The target was a ferrous iron transporter FeoA-like domain-containing protein from Thermofilaceae.

Target sequence: MALSNRIPLLFAKPGSRVKVISFEGGRGSMRRLFELGVVPGEELRVVFNNAGPIVVERSGTRIAIGRGLAARIIVEVIE

Starting antibody Fv, numbered sequentially along each chain: VH: EVQLQQSGTVLARPGTSVKMSCKASGYNFTKYSIHWVKQRPGQGLEWIGSIFPYYGYLNYKQKFKGKAKLTAVTSASTAYMEVNSLTNEDSAVYYCTRDDSREGRAYWGQGTLVTVSA VL: DIQMTQTTSSLSASLGDRVTIGCRASQDVINELNWYQQKPDGAVRLLIYYIDRLASGVPSRFSGSGSGTHFSLTISNLEQEDIGTYFCHQSLSLHTTFGSGTKLEIK

Here is the predicted structure of the unmutated complex.
Amino acid sequence: MALSNRIPLLFAKPGSRVKVISFEGGRGSMRRLFELGVVPGEELRVVFNNAGPIVVERSGTRIAIGRGLAARIIVEVIE
Amino acid sequence: EVQLQQSGTVLARPGTSVKMSCKASGYNFTKYSIHWVKQRPGQGLEWIGSIFPYYGYLNYKQKFKGKAKLTAVTSASTAYMEVNSLTNEDSAVYYCTRDDSREGRAYWGQGTLVTVSA
Amino acid sequence: DIQMTQTTSSLSASLGDRVTIGCRASQDVINELNWYQQKPDGAVRLLIYYIDRLASGVPSRFSGSGSGTHFSLTISNLEQEDIGTYFCHQSLSLHTTFGSGTKLEIK
Repeated sequence: MALSNRIPLLFAKPGSRVKVISFEGGRGSMRRLFELGVVPGEELRVVFNNAGPIVVERSGTRIAIGRGLAARIIVEVIE
Repeated sequence: EVQLQQSGTVLARPGTSVKMSCKASGYNFTKYSIHWVKQRPGQGLEWIGSIFPYYGYLNYKQKFKGKAKLTAVTSASTAYMEVNSLTNEDSAVYYCTRDDSREGRAYWGQGTLVTVSA
Repeated sequence: DIQMTQTTSSLSASLGDRVTIGCRASQDVINELNWYQQKPDGAVRLLIYYIDRLASGVPSRFSGSGSGTHFSLTISNLEQEDIGTYFCHQSLSLHTTFGSGTKLEIK
């Protein structure tokens, strides 16, 4: 959406549903995210976000994402 | 119905600050970002920044960091923008806006005219 | 920041005409390309989002197209109410940007 509800994944709270919009990082990080299925258009549910890795759920599968990567994943909050 | 009501016209002197408001109604204020947009006379739209109250997330265009300050008062469903150290370049209409991606709709305030003159 | 270029600053056309407004992004914006309309009184509305999706309440004579870095807005039967300025906009990055605008006038 145009001027919308977008934040870095790092800021998302448990229980939020988000859609991946873009990634602001290098190709190695992009490849890693692609292999995990964290690509533009994917919907994620944030399960856990505290001092460590951010845990998201994609189609029933839980994925742990380091905070450095999470700061570079742009998401739109949909719930 | 969703509405964004902005504060009235401001006539200001150079070197002072102005704080304008954007009062939201008709939706859950904290769950949506409020974006601010500047338009100088005869010019295009320029994005300033946004505030997402629920997440405590502030996002500014680089040129407006330190120049504009975005805040929100959740209990009043109101977003604010303060522009400091005013110059003639700050004379503009300032809009607040919020999108709704589920309905494919944007909501814009009516704009606040700020005129800076000596 | 991603720069959005609208090389045509103003455009005159007749009622009933088919009008096309162009927009170029400084880098691939994928599908994050939107169009806004500003009426002469200053009111702004979203026309098109995600390249080609009509916003709520927008007539079907408006359409969007393009991909990558080149995009177009088309009005297929120009009406008097279509007077205004049209801005393209990218929302791919957190620092979103507008094009400079194309003013549409009716002869």

All structures and effects on binding described here were a prediction model's estimates, presumably reasonable but never measured.

The first design changed heavy Tyr55 to Ile and heavy Ser101 to Phe. The tyrosine had contacted target Ile7, Ala12, Lys13 and Val77 and hydrogen-bonded to Ser16; the serine had touched target Met1 and hydrogen-bonded to Glu76. The design ranked far lower than the starting Fv, which remained the template. No reliable binding mode emerged, so the loss of the aromatic ring and both hydroxyls was only a possible cause.

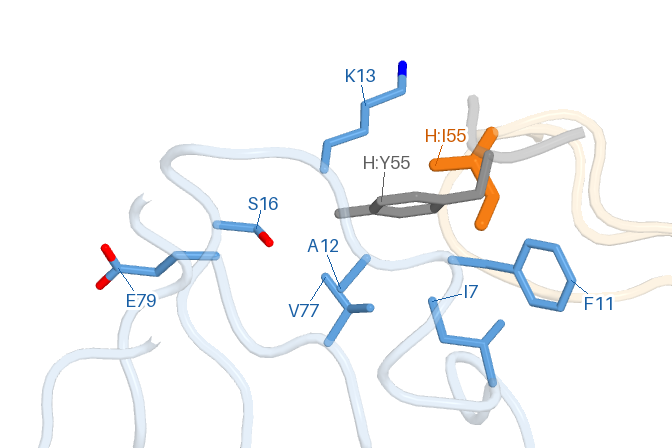
Heavy Tyr55 to Ile, with the old side chain gray, the new one orange, and target residues including Ile7, Lys13, Ser16 and Val77 blue. These views use one predicted model apiece and draw its polar contacts as dashes; the text counts only contacts that most of the models share.

Heavy Arg105 to Ile was next paired with light Ser91 to Lys. The arginine had grazed target Met1, while the serine lay against target Ala2 and bonded through its backbone to Arg6. Predicted affinity was much lower. The complex could not be modelled with confidence, although a lysine might have been crowded or repelled near target Arg6.

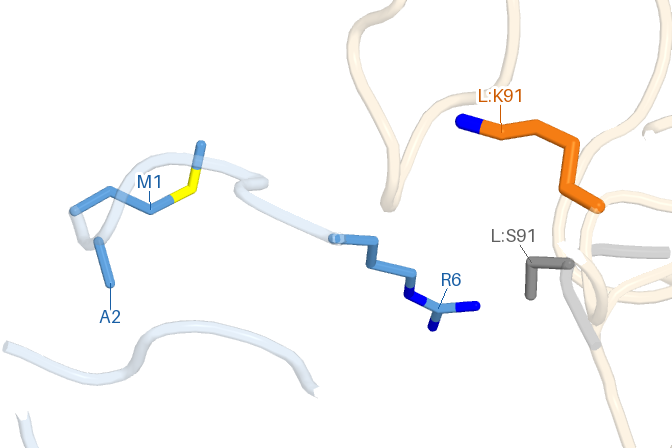
Light Ser91 to Lys, with target Met1, Ala2 and Arg6.

The third design combined heavy Gly104 to His, at a site marginally touching target Met1, with light Asp52 to Asn, at one without persistent contact. It ranked higher and became the template. Neither residue gained a contact. Elsewhere, heavy Tyr32 met target Asn5 and light Tyr50 stopped packing against target Met1, but these shifts did not clearly explain the gain.

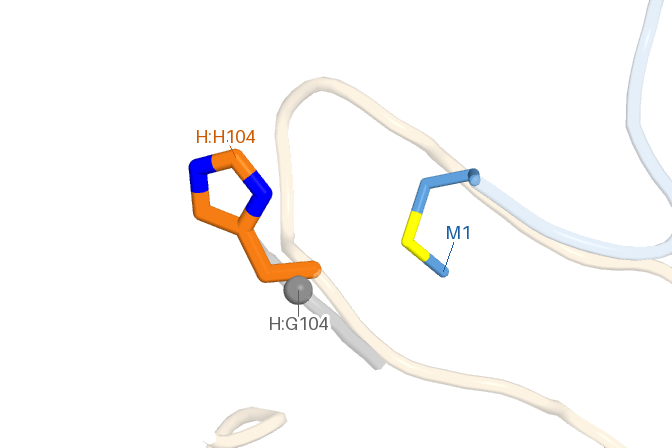
Heavy Gly104 to His, with target Met1.

The fourth design carried heavy Phe52 to Trp and heavy Arg105 to His. The phenylalanine had rested on target Asn5, Ile7 and Val77, and the arginine had brushed target Met1. The pair was predicted to be deleterious and was dropped. The tryptophan additionally reached target Arg6, whereas the histidine made no lasting contact and heavy Ser101 lost target Met1. Either the larger ring or the missing arginine may have disturbed the fit.

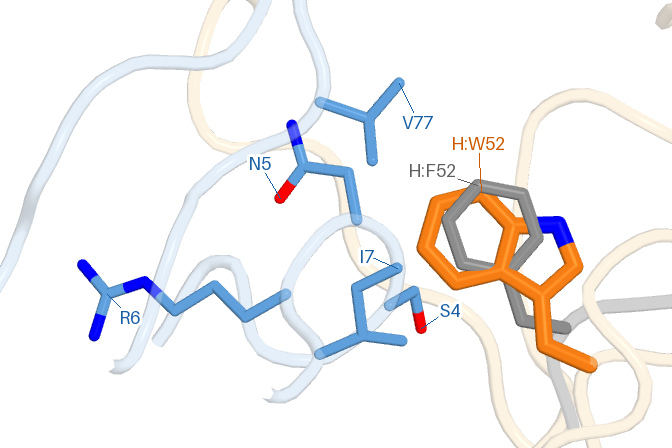
Heavy Phe52 to Trp, with target Asn5, Arg6, Ile7 and Val77.

Three substitutions formed the fifth design: heavy Tyr54 to Gly, heavy Ser101 to Arg and light Ile30 to Arg. The tyrosine had contacted target Lys13 and the serine target Met1; the isoleucine had no regular partner. The set was predicted to be neutral, leaving the template unchanged. Heavy Arg101 hydrogen-bonded to the backbone of target Val77 and Ile78, and light Arg30 to that of target Ile21. Lost packing against target Lys13 may have offset these additions.

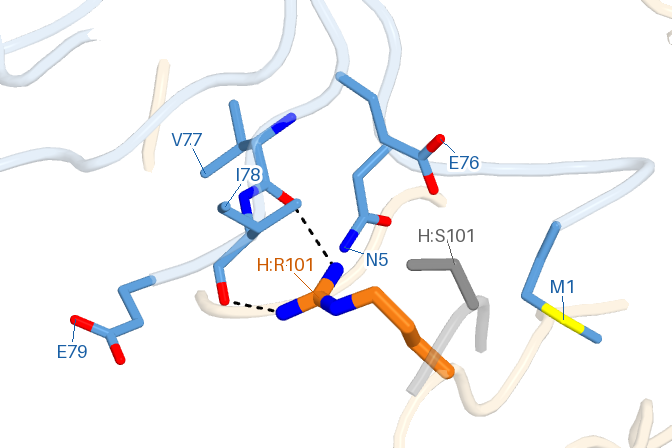
Heavy Ser101 to Arg, with target Met1, Glu76, Val77 and Ile78.

In the sixth design, light Ser91 to Leu accompanied light Leu94 to Thr. The serine had contacted target Ala2 and Arg6, and the leucine target Arg6, Pro8 and Ile74. These changes were expected to reduce affinity and were not kept. Light Leu91 packed against target Arg6 instead of Ala2, and light Thr94 no longer reached target Pro8, suggesting too much bulk at one site or too little nonpolar surface at the other.

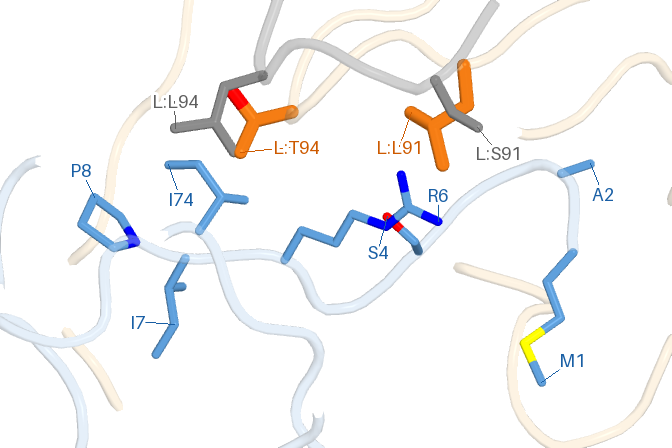
Light Ser91 to Leu and Leu94 to Thr, with target Ala2, Arg6, Pro8 and Ile74.

The seventh design repeated heavy Tyr54 to Gly, beside target Lys13, and light Ile30 to Arg, at a previously unengaged site. It ranked about level with the template, which stayed. The glycine kept the backbone hydrogen bond to target Lys13 without the packing, and the arginine again engaged target Ile21 and Pro40. The similarity to the fifth design implied that heavy Arg101 had added little there.

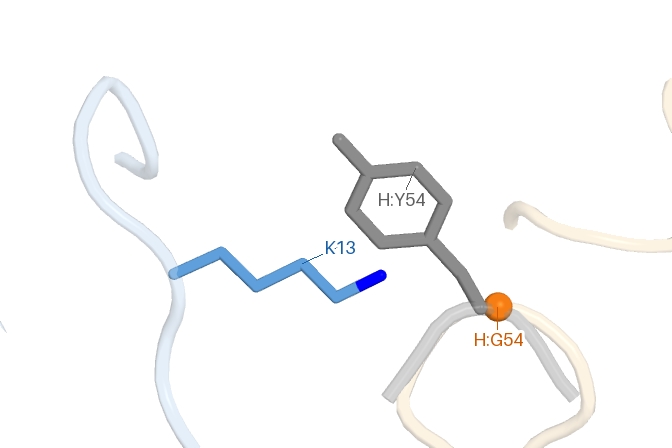
Heavy Tyr54 to Gly, with target Lys13.

Heavy Ser101 to Arg was then combined with light Glu32 to Tyr. The serine had touched target Met1, and the glutamate had formed a salt bridge with target Arg6. Predicted affinity was essentially unchanged, and the pair was not adopted. The arginine formed a salt bridge with target Glu76, while the tyrosine lay against target Arg6 and Ile21. One ion pair may simply have replaced another.

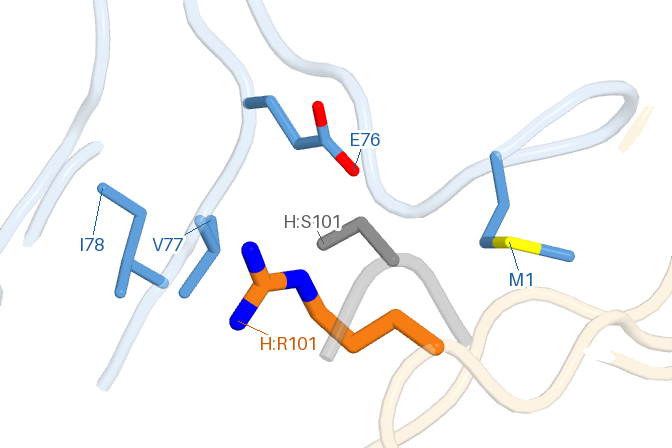
Heavy Ser101 to Arg, near target Met1, Glu76, Val77 and Ile78.

The ninth design joined heavy Ser101 to Arg, light Ile30 to Arg and light His95 to Gln. Of the old residues, only the serine had a consistent partner, target Met1. The combination was predicted to be beneficial and became the template. Heavy Arg101 contacted target Met1 and Ile78, bonding to the latter's backbone; light Arg30 bonded to the backbone of target Ile21 and touched Pro40. Light Gln95 made no stable contact. Because the neutral fifth design also held both arginines, the gain may have depended on keeping heavy Tyr54 or on an indirect effect of the glutamine.

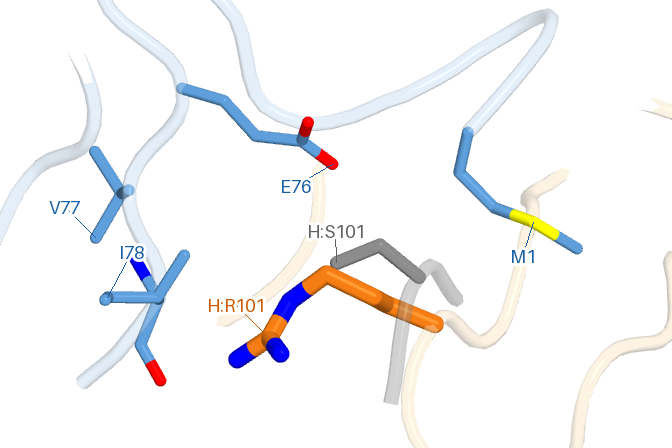
Heavy Ser101 to Arg, shown with target Met1, Glu76, Val77 and Ile78.

The tenth design introduced heavy Asp100 to Thr, light Glu32 to Gly and light Leu94 to Gly. The aspartate had skimmed target Met1, the glutamate had paired with target Arg6, and the leucine had covered target Arg6, Pro8 and Ile74. It ranked far lower and was discarded. Although the threonine reached target Ala2, the glycines gave up the salt bridge and the nonpolar packing, probably leaving target Arg6 and its neighbours poorly held.

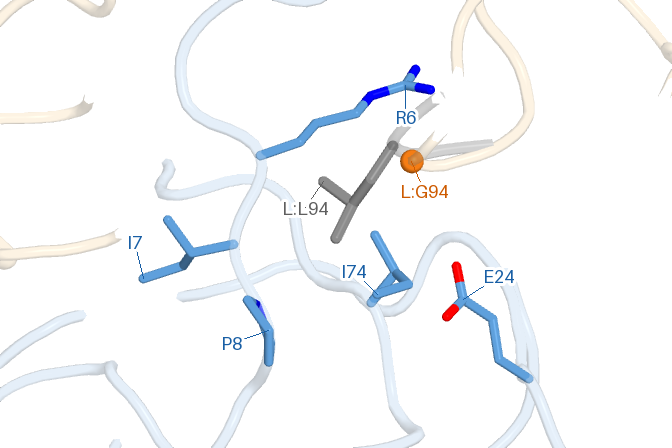
Light Leu94 to Gly, with target Arg6, Pro8, Glu24 and Ile74.

Heavy Tyr32 to Gly and light Leu94 to Val followed. In this template the tyrosine only grazed target Asn5, while the leucine sat on target Arg6, Pro8 and Ile74. The substitutions were expected to reduce affinity sharply, and the template stood. The valine retained only target Ile74, the glycine stayed marginal to target Asn5, and contacts with target Leu3 were lost elsewhere. Valine may have been too short, or glycine may have loosened its loop.

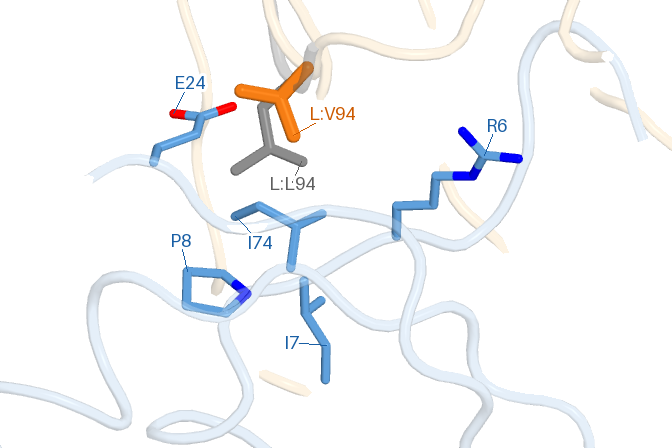
Light Leu94 to Val, with target Arg6, Pro8 and Ile74.

The twelfth design changed heavy Tyr32 to Asn and heavy Gly56 to Asp, where the old residues lightly touched target Asn5 and Phe11, respectively. Predicted affinity was higher, and both entered the template. The asparagine hydrogen-bonded to target Asn5, whereas the aspartate remained at the fringe of target Phe11. Amides can both donate and accept hydrogen bonds, making the asparagine pairing a plausible cause, though neither substitution was tested alone.

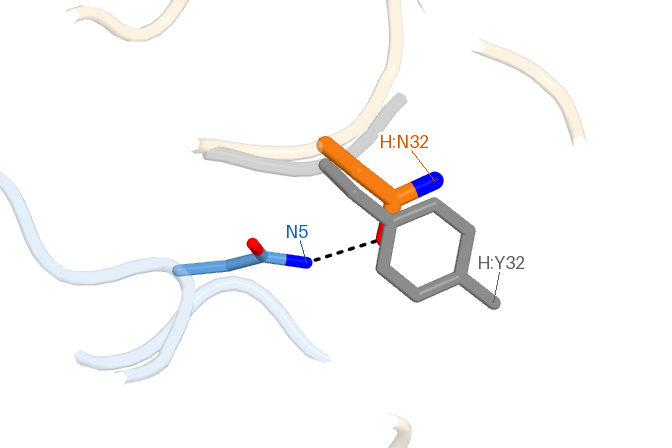
Heavy Tyr32 to Asn, with target Asn5.

Next came heavy Arg101 to Lys, light Ser91 to Arg and light Leu94 to Asp. On the target, the arginine had contacted Met1 and Ile78, the serine Ala2 and Arg6, and the leucine Arg6, Pro8 and Ile74. This design ranked lower and was set aside. The lysine traded target Ile78 for a salt bridge with Glu76. Light Arg91 gained contacts but brought positive charge close to target Arg6, and light Asp94 kept only target Ile74. Repulsion and lost packing plausibly outweighed the new bonds.

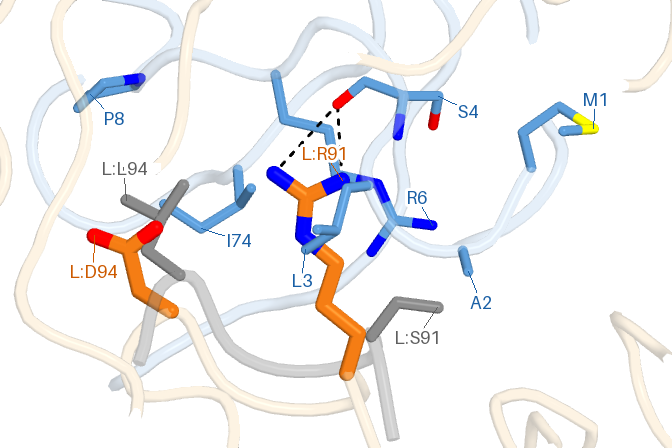
Light Ser91 to Arg and Leu94 to Asp, with target Leu3, Ser4, Arg6, Pro8 and Ile74.

Another design comprised heavy Ser33 to Gln, heavy Tyr54 to Lys and light Tyr50 to His. The old residues had hydrogen-bonded to target Asn5, Lys13 and Met1, respectively, with both tyrosines also packing against their partners. The changes were predicted to be neutral and were not carried forward. The glutamine added packing against target Asn5 and a bond to the Arg6 backbone, the lysine kept only the backbone bond, and the histidine scarcely reached the target. Gains and losses may have cancelled.

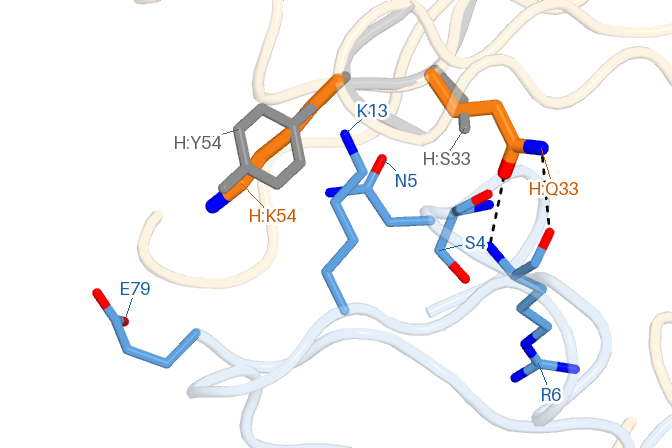
Heavy Ser33 to Gln and Tyr54 to Lys, with target Asn5, Arg6 and Lys13.

Heavy His35 to Asp, heavy Tyr57 to Val and light Leu92 to Phe were then tested together. The histidine had touched target Leu3 and bonded to the Ser4 backbone, the tyrosine had covered target Ile7, Pro8 and Phe11, and the leucine had contacted target Ser22. The set was predicted to be strongly deleterious and was rejected. The phenylalanine preserved its site's contacts, but the aspartate lost the bond to target Ser4 and the valine lost target Pro8. Heavy Asp99 also shed contacts with target Ala2 and Leu3, perhaps disturbed by a second carboxylate nearby.

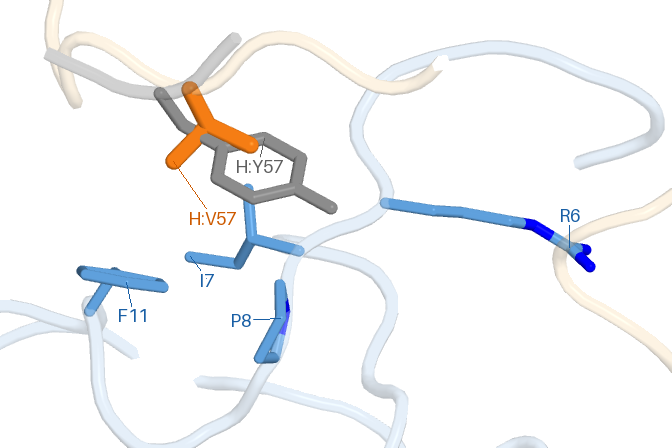
Heavy Tyr57 to Val, with target Ile7, Pro8 and Phe11.

The twelfth design was the best overall, ranking far higher than the starting Fv with a confidently predicted interface. It carried heavy Tyr32 to Asn, Gly56 to Asp, Ser101 to Arg and Gly104 to His, together with light Ile30 to Arg, Asp52 to Asn and His95 to Gln.

Final sequence: VH: EVQLQQSGTVLARPGTSVKMSCKASGYNFTKNSIHWVKQRPGQGLEWIGSIFPYYDYLNYKQKFKGKAKLTAVTSASTAYMEVNSLTNEDSAVYYCTRDDRREHRAYWGQGTLVTVSA VL: DIQMTQTTSSLSASLGDRVTIGCRASQDVRNELNWYQQKPDGAVRLLIYYINRLASGVPSRFSGSGSGTHFSLTISNLEQEDIGTYFCHQSLSLQTTFGSGTKLEIK

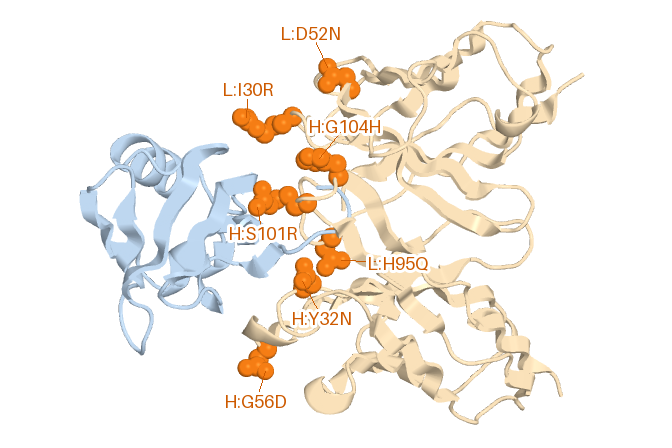
The final complex, with the target pale blue, the binder pale orange and side chains differing from the start as orange spheres.

Overall, the predictions favored a binder that enclosed the target's N-terminal segment. Heavy Asp99 and His35 and light Tyr50 hydrogen-bonded to its backbone, while aromatic heavy Phe52, Tyr55 and Tyr57 covered the nonpolar surface around target Ile7. Near target Arg6, the favored arrangement was a small serine at light 91, a leucine at light 94 long enough to span target Pro8 and Ile74, and glutamate at light 32, where tyrosine also appeared tolerable. Peripheral gains accompanied an amide at heavy 32 and arginines at heavy 101 and light 30, although the arginines did not always raise the ranking. The predictions disfavored designs with bulky or positive residues at light 91, shorter or polar ones at light 94, aliphatic replacements at heavy 55 or 57, or an acid at heavy 35. Since every design changed several residues, each of these preferences remained an inference.